# Side-chain changes at a nanobody interface with FliT

A helical surface that mixes small and greasy side chains with long polar ones poses a chemical problem: a binder must cover the nonpolar patches without leaving nearby amides and charges stranded. The target here was such a surface on the flagellar protein FliT from Acidihalobacter, and the binder was a nanobody (VHH). All structures and outcomes below were computed, and none rests on a binding measurement.

Target sequence: MQTRASRVDLLATLIRNARALLAEAARVSDWESLLAREEKLRHELSAVLADPIQSEEVAAVRIALQELLALNQQTVAIIENRMNEASSALQHVSLVQRAAQAYGHTANCSP

Starting nanobody: QVQLQESGGGLVQAGGSLRLSCAASGNTNIKGFNGWYRQAPGKEREFVAAIFEGDWTDYADSVKGRFTISRDNAKNTVYLQMNSLKPEDTAVYYCASYYGKYWGQGTQVTVSS

Structure prediction before any mutation:
Amino acid sequence: MQTRASRVDLLATLIRNARALLAEAARVSDWESLLAREEKLRHELSAVLADPIQSEEVAAVRIALQELLALNQQTVAIIENRMNEASSALQHVSLVQRAAQAYGHTANCSP
Amino acid sequence: QVQLQESGGGLVQAGGSLRLSCAASGNTNIKGFNGWYRQAPGKEREFVAAIFEGDWTDYADSVKGRFTISRDNAKNTVYLQMNSLKPEDTAVYYCASYYGKYWGQGTQVTVSS
């Protein structure tokens, strides 16, 4: 019962977590949290792949990596759109702040 | 350049059904992410359902078992089948494409008691 998880079992867990992350990305707009969780998955994947891949697991690992890549590409696309929305909002705020500062500067200035 | 047009909204009594459509036009590919969101007056827009590349789906807990998202790639259209409608489902429903880059104008759904 208490045996170490196989690489294939660990990859299956990462796939479930990647699906959960993608579903969460569709639900929320907080891209900073999403980005942090995506980076954590990438680190976990690197750890799972640290040891050399044995011949008997090559096919299963290839299939799992293809699935993880497809999920990652979708999650990254959502994160990029969230970031673009935030960047546009920041540019608008910056324009308003510059306009307010210019008017405030003019009002405070005296010859 | 992509345009999304929702249709199928309207007034329906509680317990009734509606099917929303989201037709995409322009240079778009609906084989990837498509989602439905809704916004009731005075509330934030909330997630309803999504269909992802590979055709797996996810639903908000409040609609699971009552709503079904699907798509027809030949018609470039995404659907939301809404059954067992409740007054709390009253909202403007929006579809989103290309991972949230493109949004429709919305269609009103009103569920009366």

Residues are numbered sequentially along each chain, not by an antibody scheme. The starting binder met target residues R19 to R27 mainly through CDR2 and framework side chains, and Q74 to N81 mainly through CDR3. Each variant was made from, and compared with, the best design so far.

## 1. F33W

Binder F33, in CDR1, rested against target A26 and I78. With F33W included, the binder was predicted to fall far behind the starting design. No reliable bound arrangement emerged, suggesting that the space between these target residues could not take the larger indole ring.

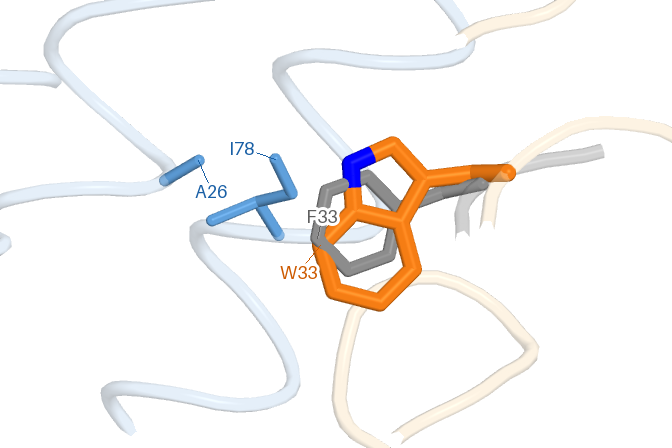
F33W beside target A26 and I78, with the old side chain gray, the new one orange and target residues blue, as in all close-ups. Throughout, dashed lines are the polar contacts of just the one model drawn; the text follows the consensus of the predictions, so the two can differ.

## 2. G100A

G100A added a methyl group in CDR3, where glycine had only grazed target N81 and E85. Predicted affinity held steady. Alanine made the same faint contacts, so the loop apparently tolerated a side chain here, though this one reached nothing new.

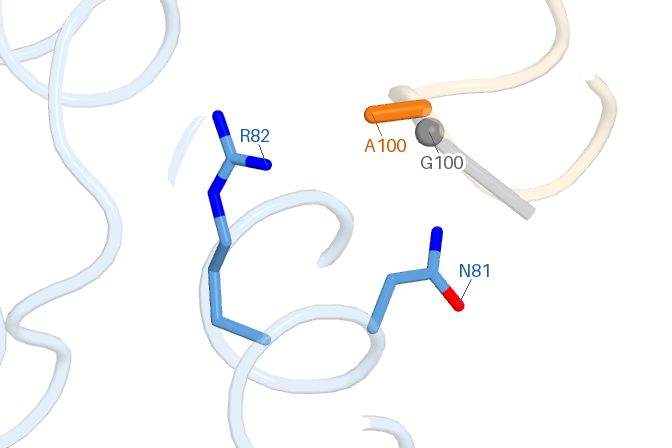
G100A with target N81 and R82.

## 3. E53L

Binder E53, in CDR2, lay against target Q74 and hydrogen-bonded to it through the backbone. E53L appeared neutral for predicted binding. Leucine only brushed target A70 and Q74 and the hydrogen bond disappeared, implying that these contacts contributed little.

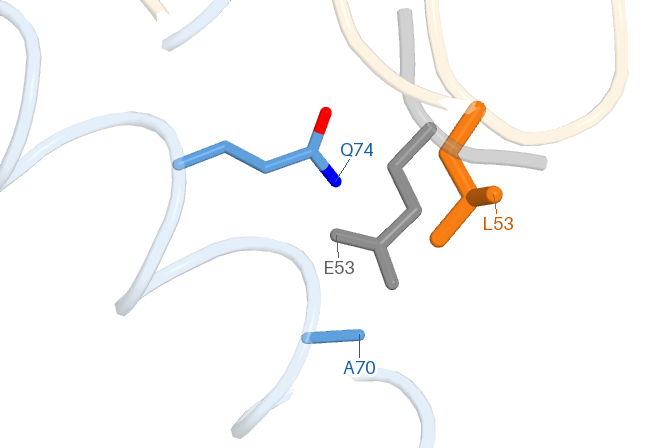
E53L with target A70 and Q74.

## 4. K101I

K101I replaced a CDR3 lysine that had only marginal contact with target N81. According to the model, the change likely diminished binding severely. The variant could not be placed on the target with confidence. So slight an original contact did not explain the loss; an effect on loop shape was possible.

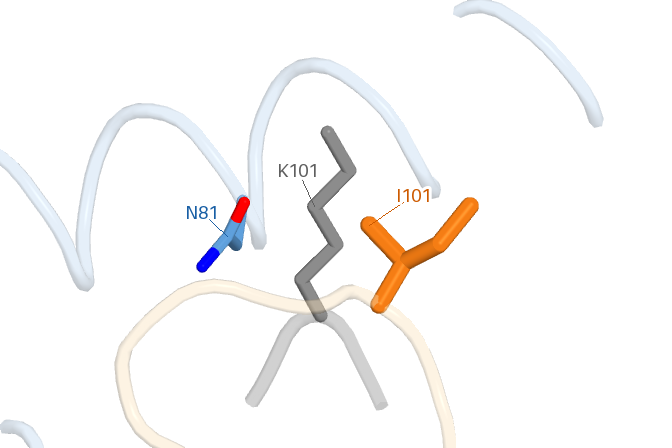
K101I, laid onto the earlier design's pose, with target N81.

## 5. Y99S

Binder Y99, in CDR3, covered target Q74, A77 and I78, and its backbone hydrogen-bonded to N81. Introducing Y99S left predicted binding intact. Serine retained that bond and the A77 contact, although neighboring binder Y98 lost its own bond to N81. The ring therefore seemed dispensable in this setting.

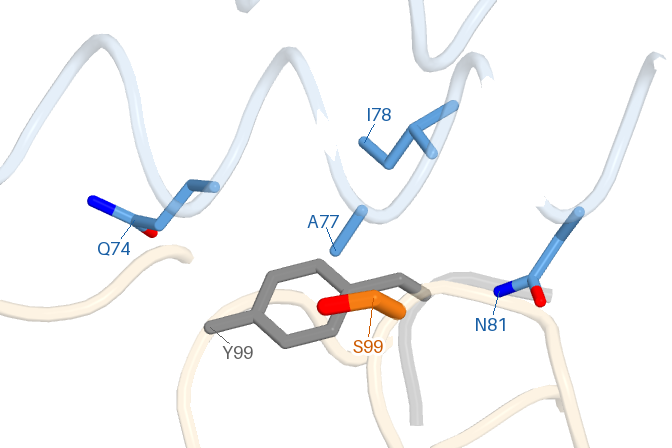
Y99S with target Q74, A77, I78 and N81.

## 6. F52I

Binder F52, in CDR2, sat on target L22 and A26. The binder carrying F52I was predicted to underperform the best design so far by a wide margin. No dependable complex was obtained. Isoleucine is nonpolar but branched, and probably could not reproduce the fit of a flat ring.

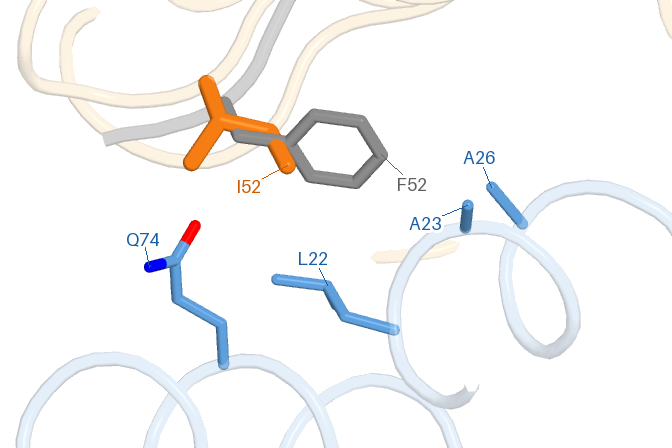
F52I, laid onto the earlier design's pose, with target L22, A23, A26 and Q74.

## 7. F52E

F52E exchanged the same ring, over target L22 and A26, for a carboxylate. Predicted affinity fell sharply. The binding mode again became uncertain. Besides removing the ring, the change would have brought a charge onto a nonpolar patch, a likely further cost.

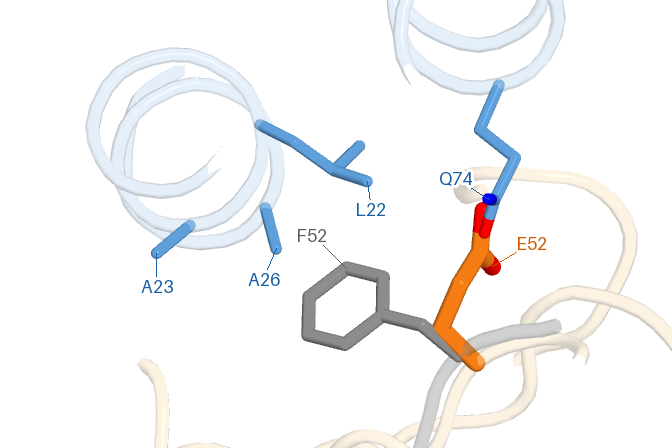
F52E, laid onto the earlier design's pose, with target L22, A23, A26 and Q74.

## 8. W56Q

Binder W56, in CDR2, spanned target R19, L22 and L71. W56Q appeared to hurt predicted binding. Glutamine kept only a glancing contact with R19, and a new contact between binder F52 and target A23 did not compensate. The broad indole had probably shielded the two leucines from water.

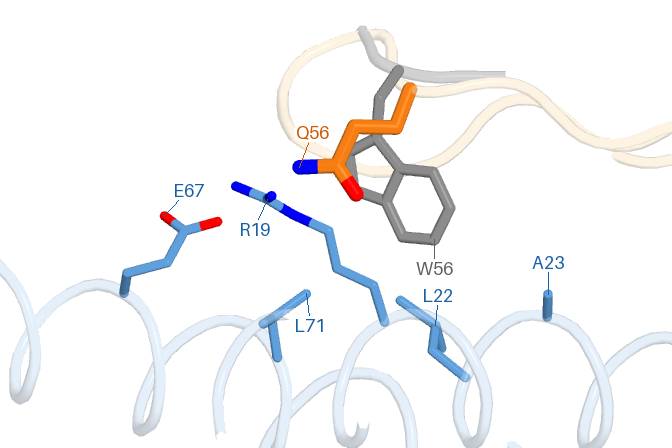
W56Q with target residues including R19, L22 and L71.

## 9. G100S

G100S placed a hydroxyl where binder G100 had skimmed target N81 and E85. The model indicated that it likely weakened binding. The serine backbone bonded to N81, binder W103 bonded to target E85, and binder Y98 met target A77. However, binder Y99 left target Q74, A77 and I78, so the loop seemed to have shifted into a less favorable arrangement overall.

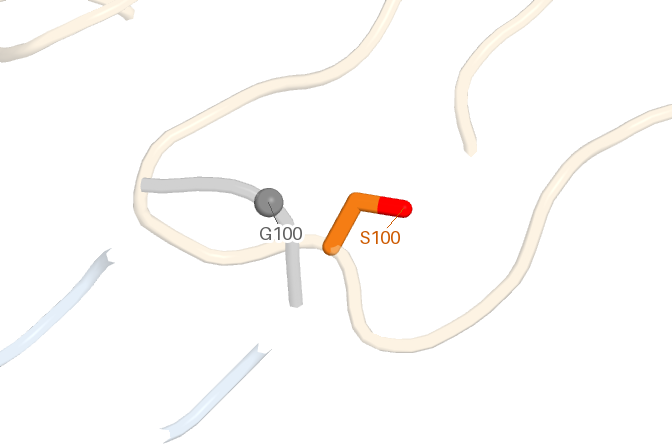
G100S, with the old binder laid onto the new pose and no target residue close enough to be drawn.

## 10. Y99F

Y99F removed the hydroxyl from the binder tyrosine that lay across target Q74, A77 and I78 and bonded to N81. Introducing it lowered predicted binding. The ring kept its contacts, but the backbone hydrogen bond to N81 was lost. Since serine had preserved both that bond and predicted binding, backbone placement may have mattered more than ring coverage.

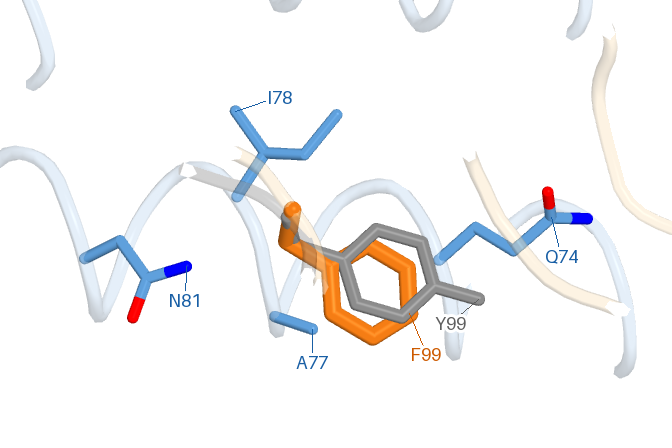
Y99F with target Q74, A77, I78 and N81.

## 11. E53Y

E53Y put an aromatic ring in place of the binder glutamate adjoining target Q74. With it, the binder was predicted to track the best design so far closely. Tyrosine kept both the contact and the backbone hydrogen bond to Q74. With glutamate, leucine and tyrosine all comparable, the position appeared permissive.

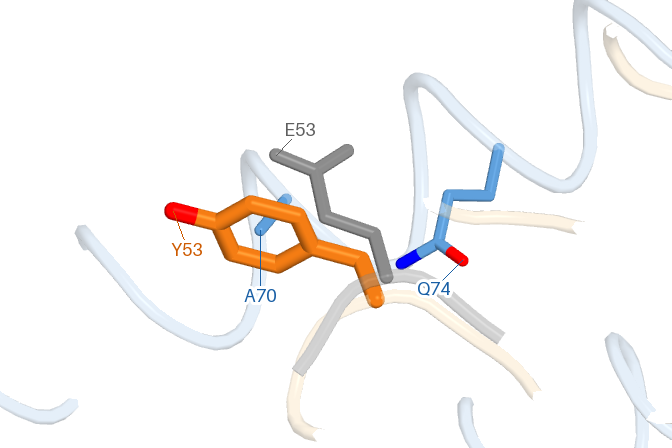
E53Y with target A70 and Q74.

## 12. F52L

F52L substituted leucine for the binder ring on target L22 and A26. Predicted affinity dropped steeply. The model found no convincing placement. Leucine, isoleucine and glutamate had now fared alike, suggesting that this patch needed the size or flatness of phenylalanine and that hydrophobicity alone was insufficient.

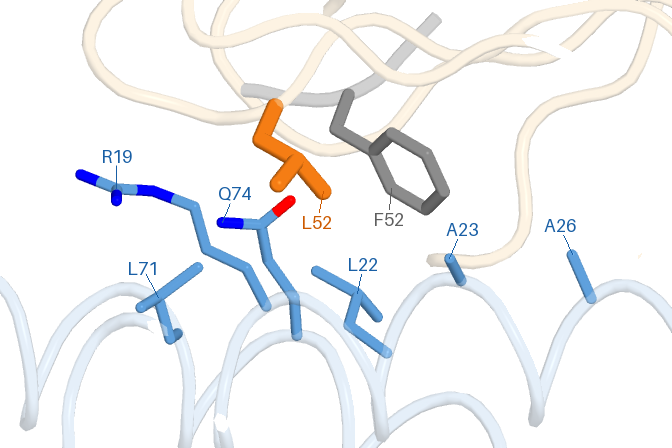
F52L with target residues including L22, A23 and A26.

## 13. Y98D

Binder Y98, in CDR3, engaged the target through a backbone hydrogen bond to N81. Y98D appeared to help predicted binding, and the variant became the best design so far. Aspartate kept that bond and added no contact, so the contacts did not explain the gain. A small, charged side chain may have suited the loop's conformation or solvent exposure better.

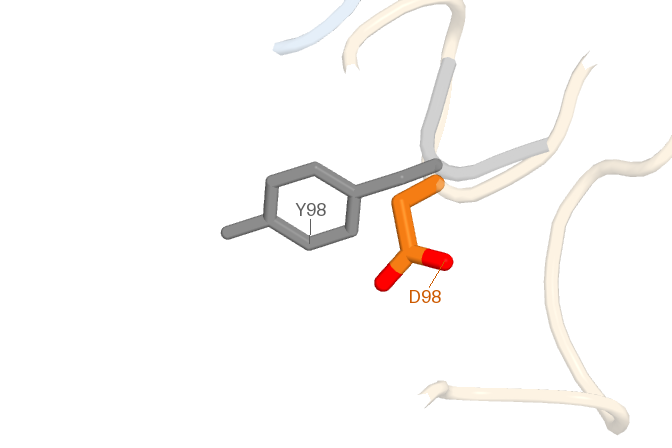
Y98D, with no target residue close enough to be drawn.

## 14. Y99V

Y99V, made with Y98D retained, replaced the binder tyrosine that covered target Q74, A77 and I78 and bonded to N81. By the model's estimate, it likely diminished binding greatly. No trustworthy bound structure resulted. Small size alone seemed an unlikely cause, since serine had been tolerated, albeit before Y98D. Branching next to the backbone may have disturbed the geometry needed to reach N81.

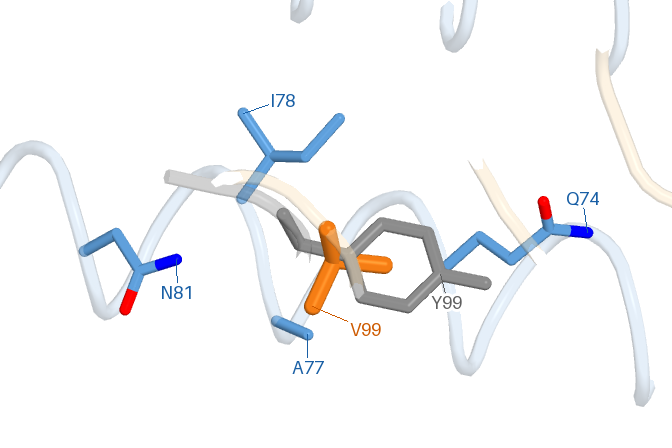
Y99V with target Q74, A77, I78 and N81.

## 15. G100E

G100E added an acidic side chain to the Y98D design, where glycine had only fringed target N81 and E85. Introducing it reduced predicted binding. Glutamate nevertheless lay against target R82 and formed a salt bridge with it. That pairing may not have repaid the cost of stripping water from the carboxylate near nonpolar target I78.

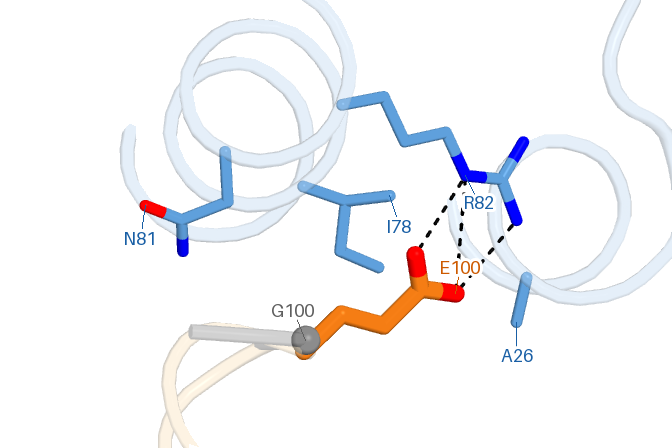
G100E with target A26, I78, N81 and R82.

## 16. K101Q

K101Q replaced the binder lysine at the edge of target N81 with a neutral amide. The variant was predicted to trail the best design so far by a large margin. Glutamine kept the same faint contact, leaving the loss unexplained. Because isoleucine had also fared badly, the charge or length of lysine may have supported the binding arrangement indirectly.

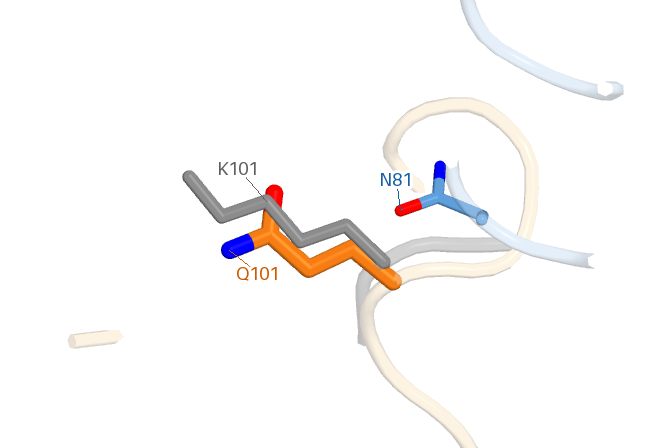
K101Q with target N81.

## 17. G100L

G100L installed a larger nonpolar side chain where binder G100 had scarcely reached target N81 and E85. Predicted affinity rose, and this variant, carrying Y98D/G100L, became the best design so far. Leucine nestled against target I78 and R82. It plausibly covered the isoleucine and the arginine's hydrocarbon stem, which alanine was too short to reach, without the polar burden of serine or glutamate.

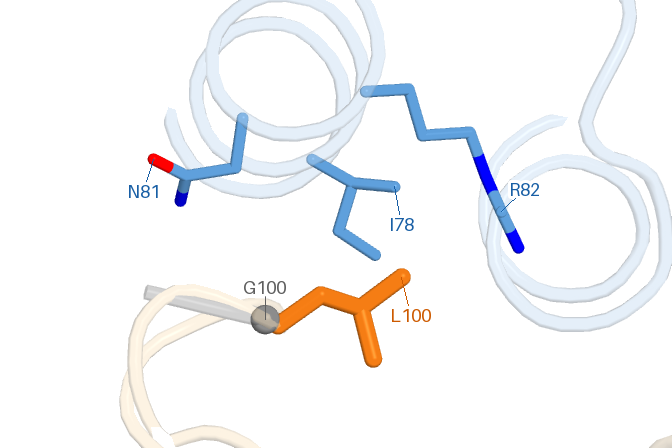
G100L with target I78, N81 and R82.

## 18. L100Y

L100Y enlarged the binder side chain that now rested on target I78 and R82. The change appeared to hurt predicted binding badly. Tyrosine kept both contacts, reached target A26 and hydrogen-bonded to its backbone, so the loss came despite added contact. The rigid ring may have crowded a region already occupied by binder F33 and Y37.

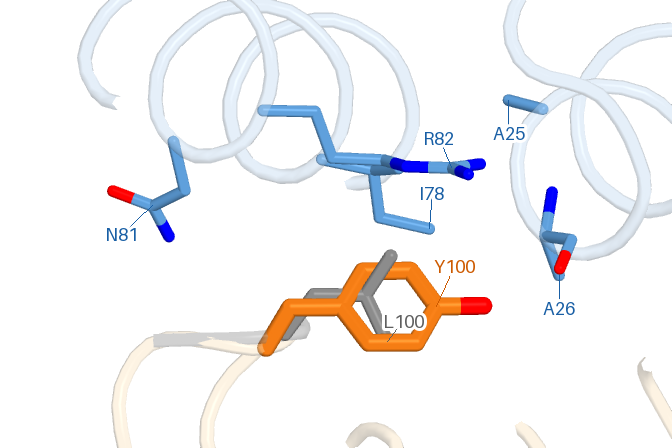
L100Y with target A25, A26, I78, N81 and R82.

## The resulting design

The best design overall carried Y98D/G100L. It was predicted to bind far better than the starting nanobody, although its modelled interface was only moderately confident.

Final nanobody: QVQLQESGGGLVQAGGSLRLSCAASGNTNIKGFNGWYRQAPGKEREFVAAIFEGDWTDYADSVKGRFTISRDNAKNTVYLQMNSLKPEDTAVYYCASDYLKYWGQGTQVTVSS

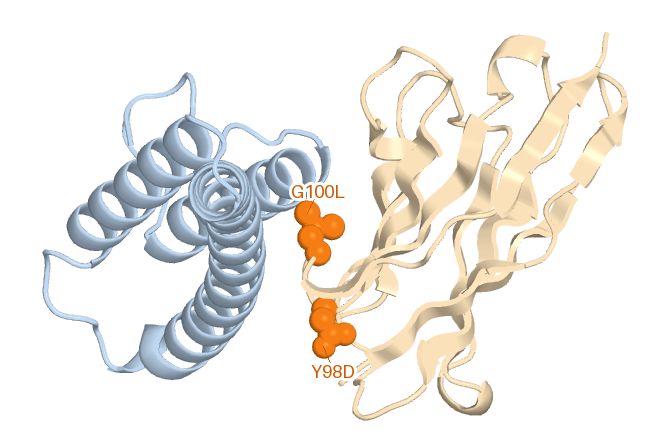
The whole final complex, with the target pale blue, the binder pale orange and the side chains that differ from the start shown as orange spheres.

## What the target wants from a binder

The predictions favored a closely fitted aromatic core: binder F33 on target A26 and I78, F52 on L22 and A26, and W56 on R19 and L22. They disfavored enlarging F33 to tryptophan, making F52 aliphatic or acidic, and trading W56 for glutamine.

Around that core, binder Y37 bonded to the backbone of target A26, and F47 lay on A26 and R27. Target R27 also formed a salt bridge with binder D58 and a hydrogen bond with the backbone of Y59. These binder positions were never varied, so their importance remained untested. Binder position 53 accepted acidic, aliphatic and aromatic side chains.

In CDR3, the predictions favored aspartate over tyrosine at 98, with the backbones of 98 and 99 bonded to target N81. Position 99 accepted tyrosine or, in the starting design, serine, but not phenylalanine or valine. Lysine was preferred at 101 despite its minimal contact. Position 100 was best served by a medium-sized nonpolar side chain against target I78 and R82. Serine, glutamate and tyrosine were choices to avoid there, since each added a hydrogen bond or salt bridge yet lowered predicted binding.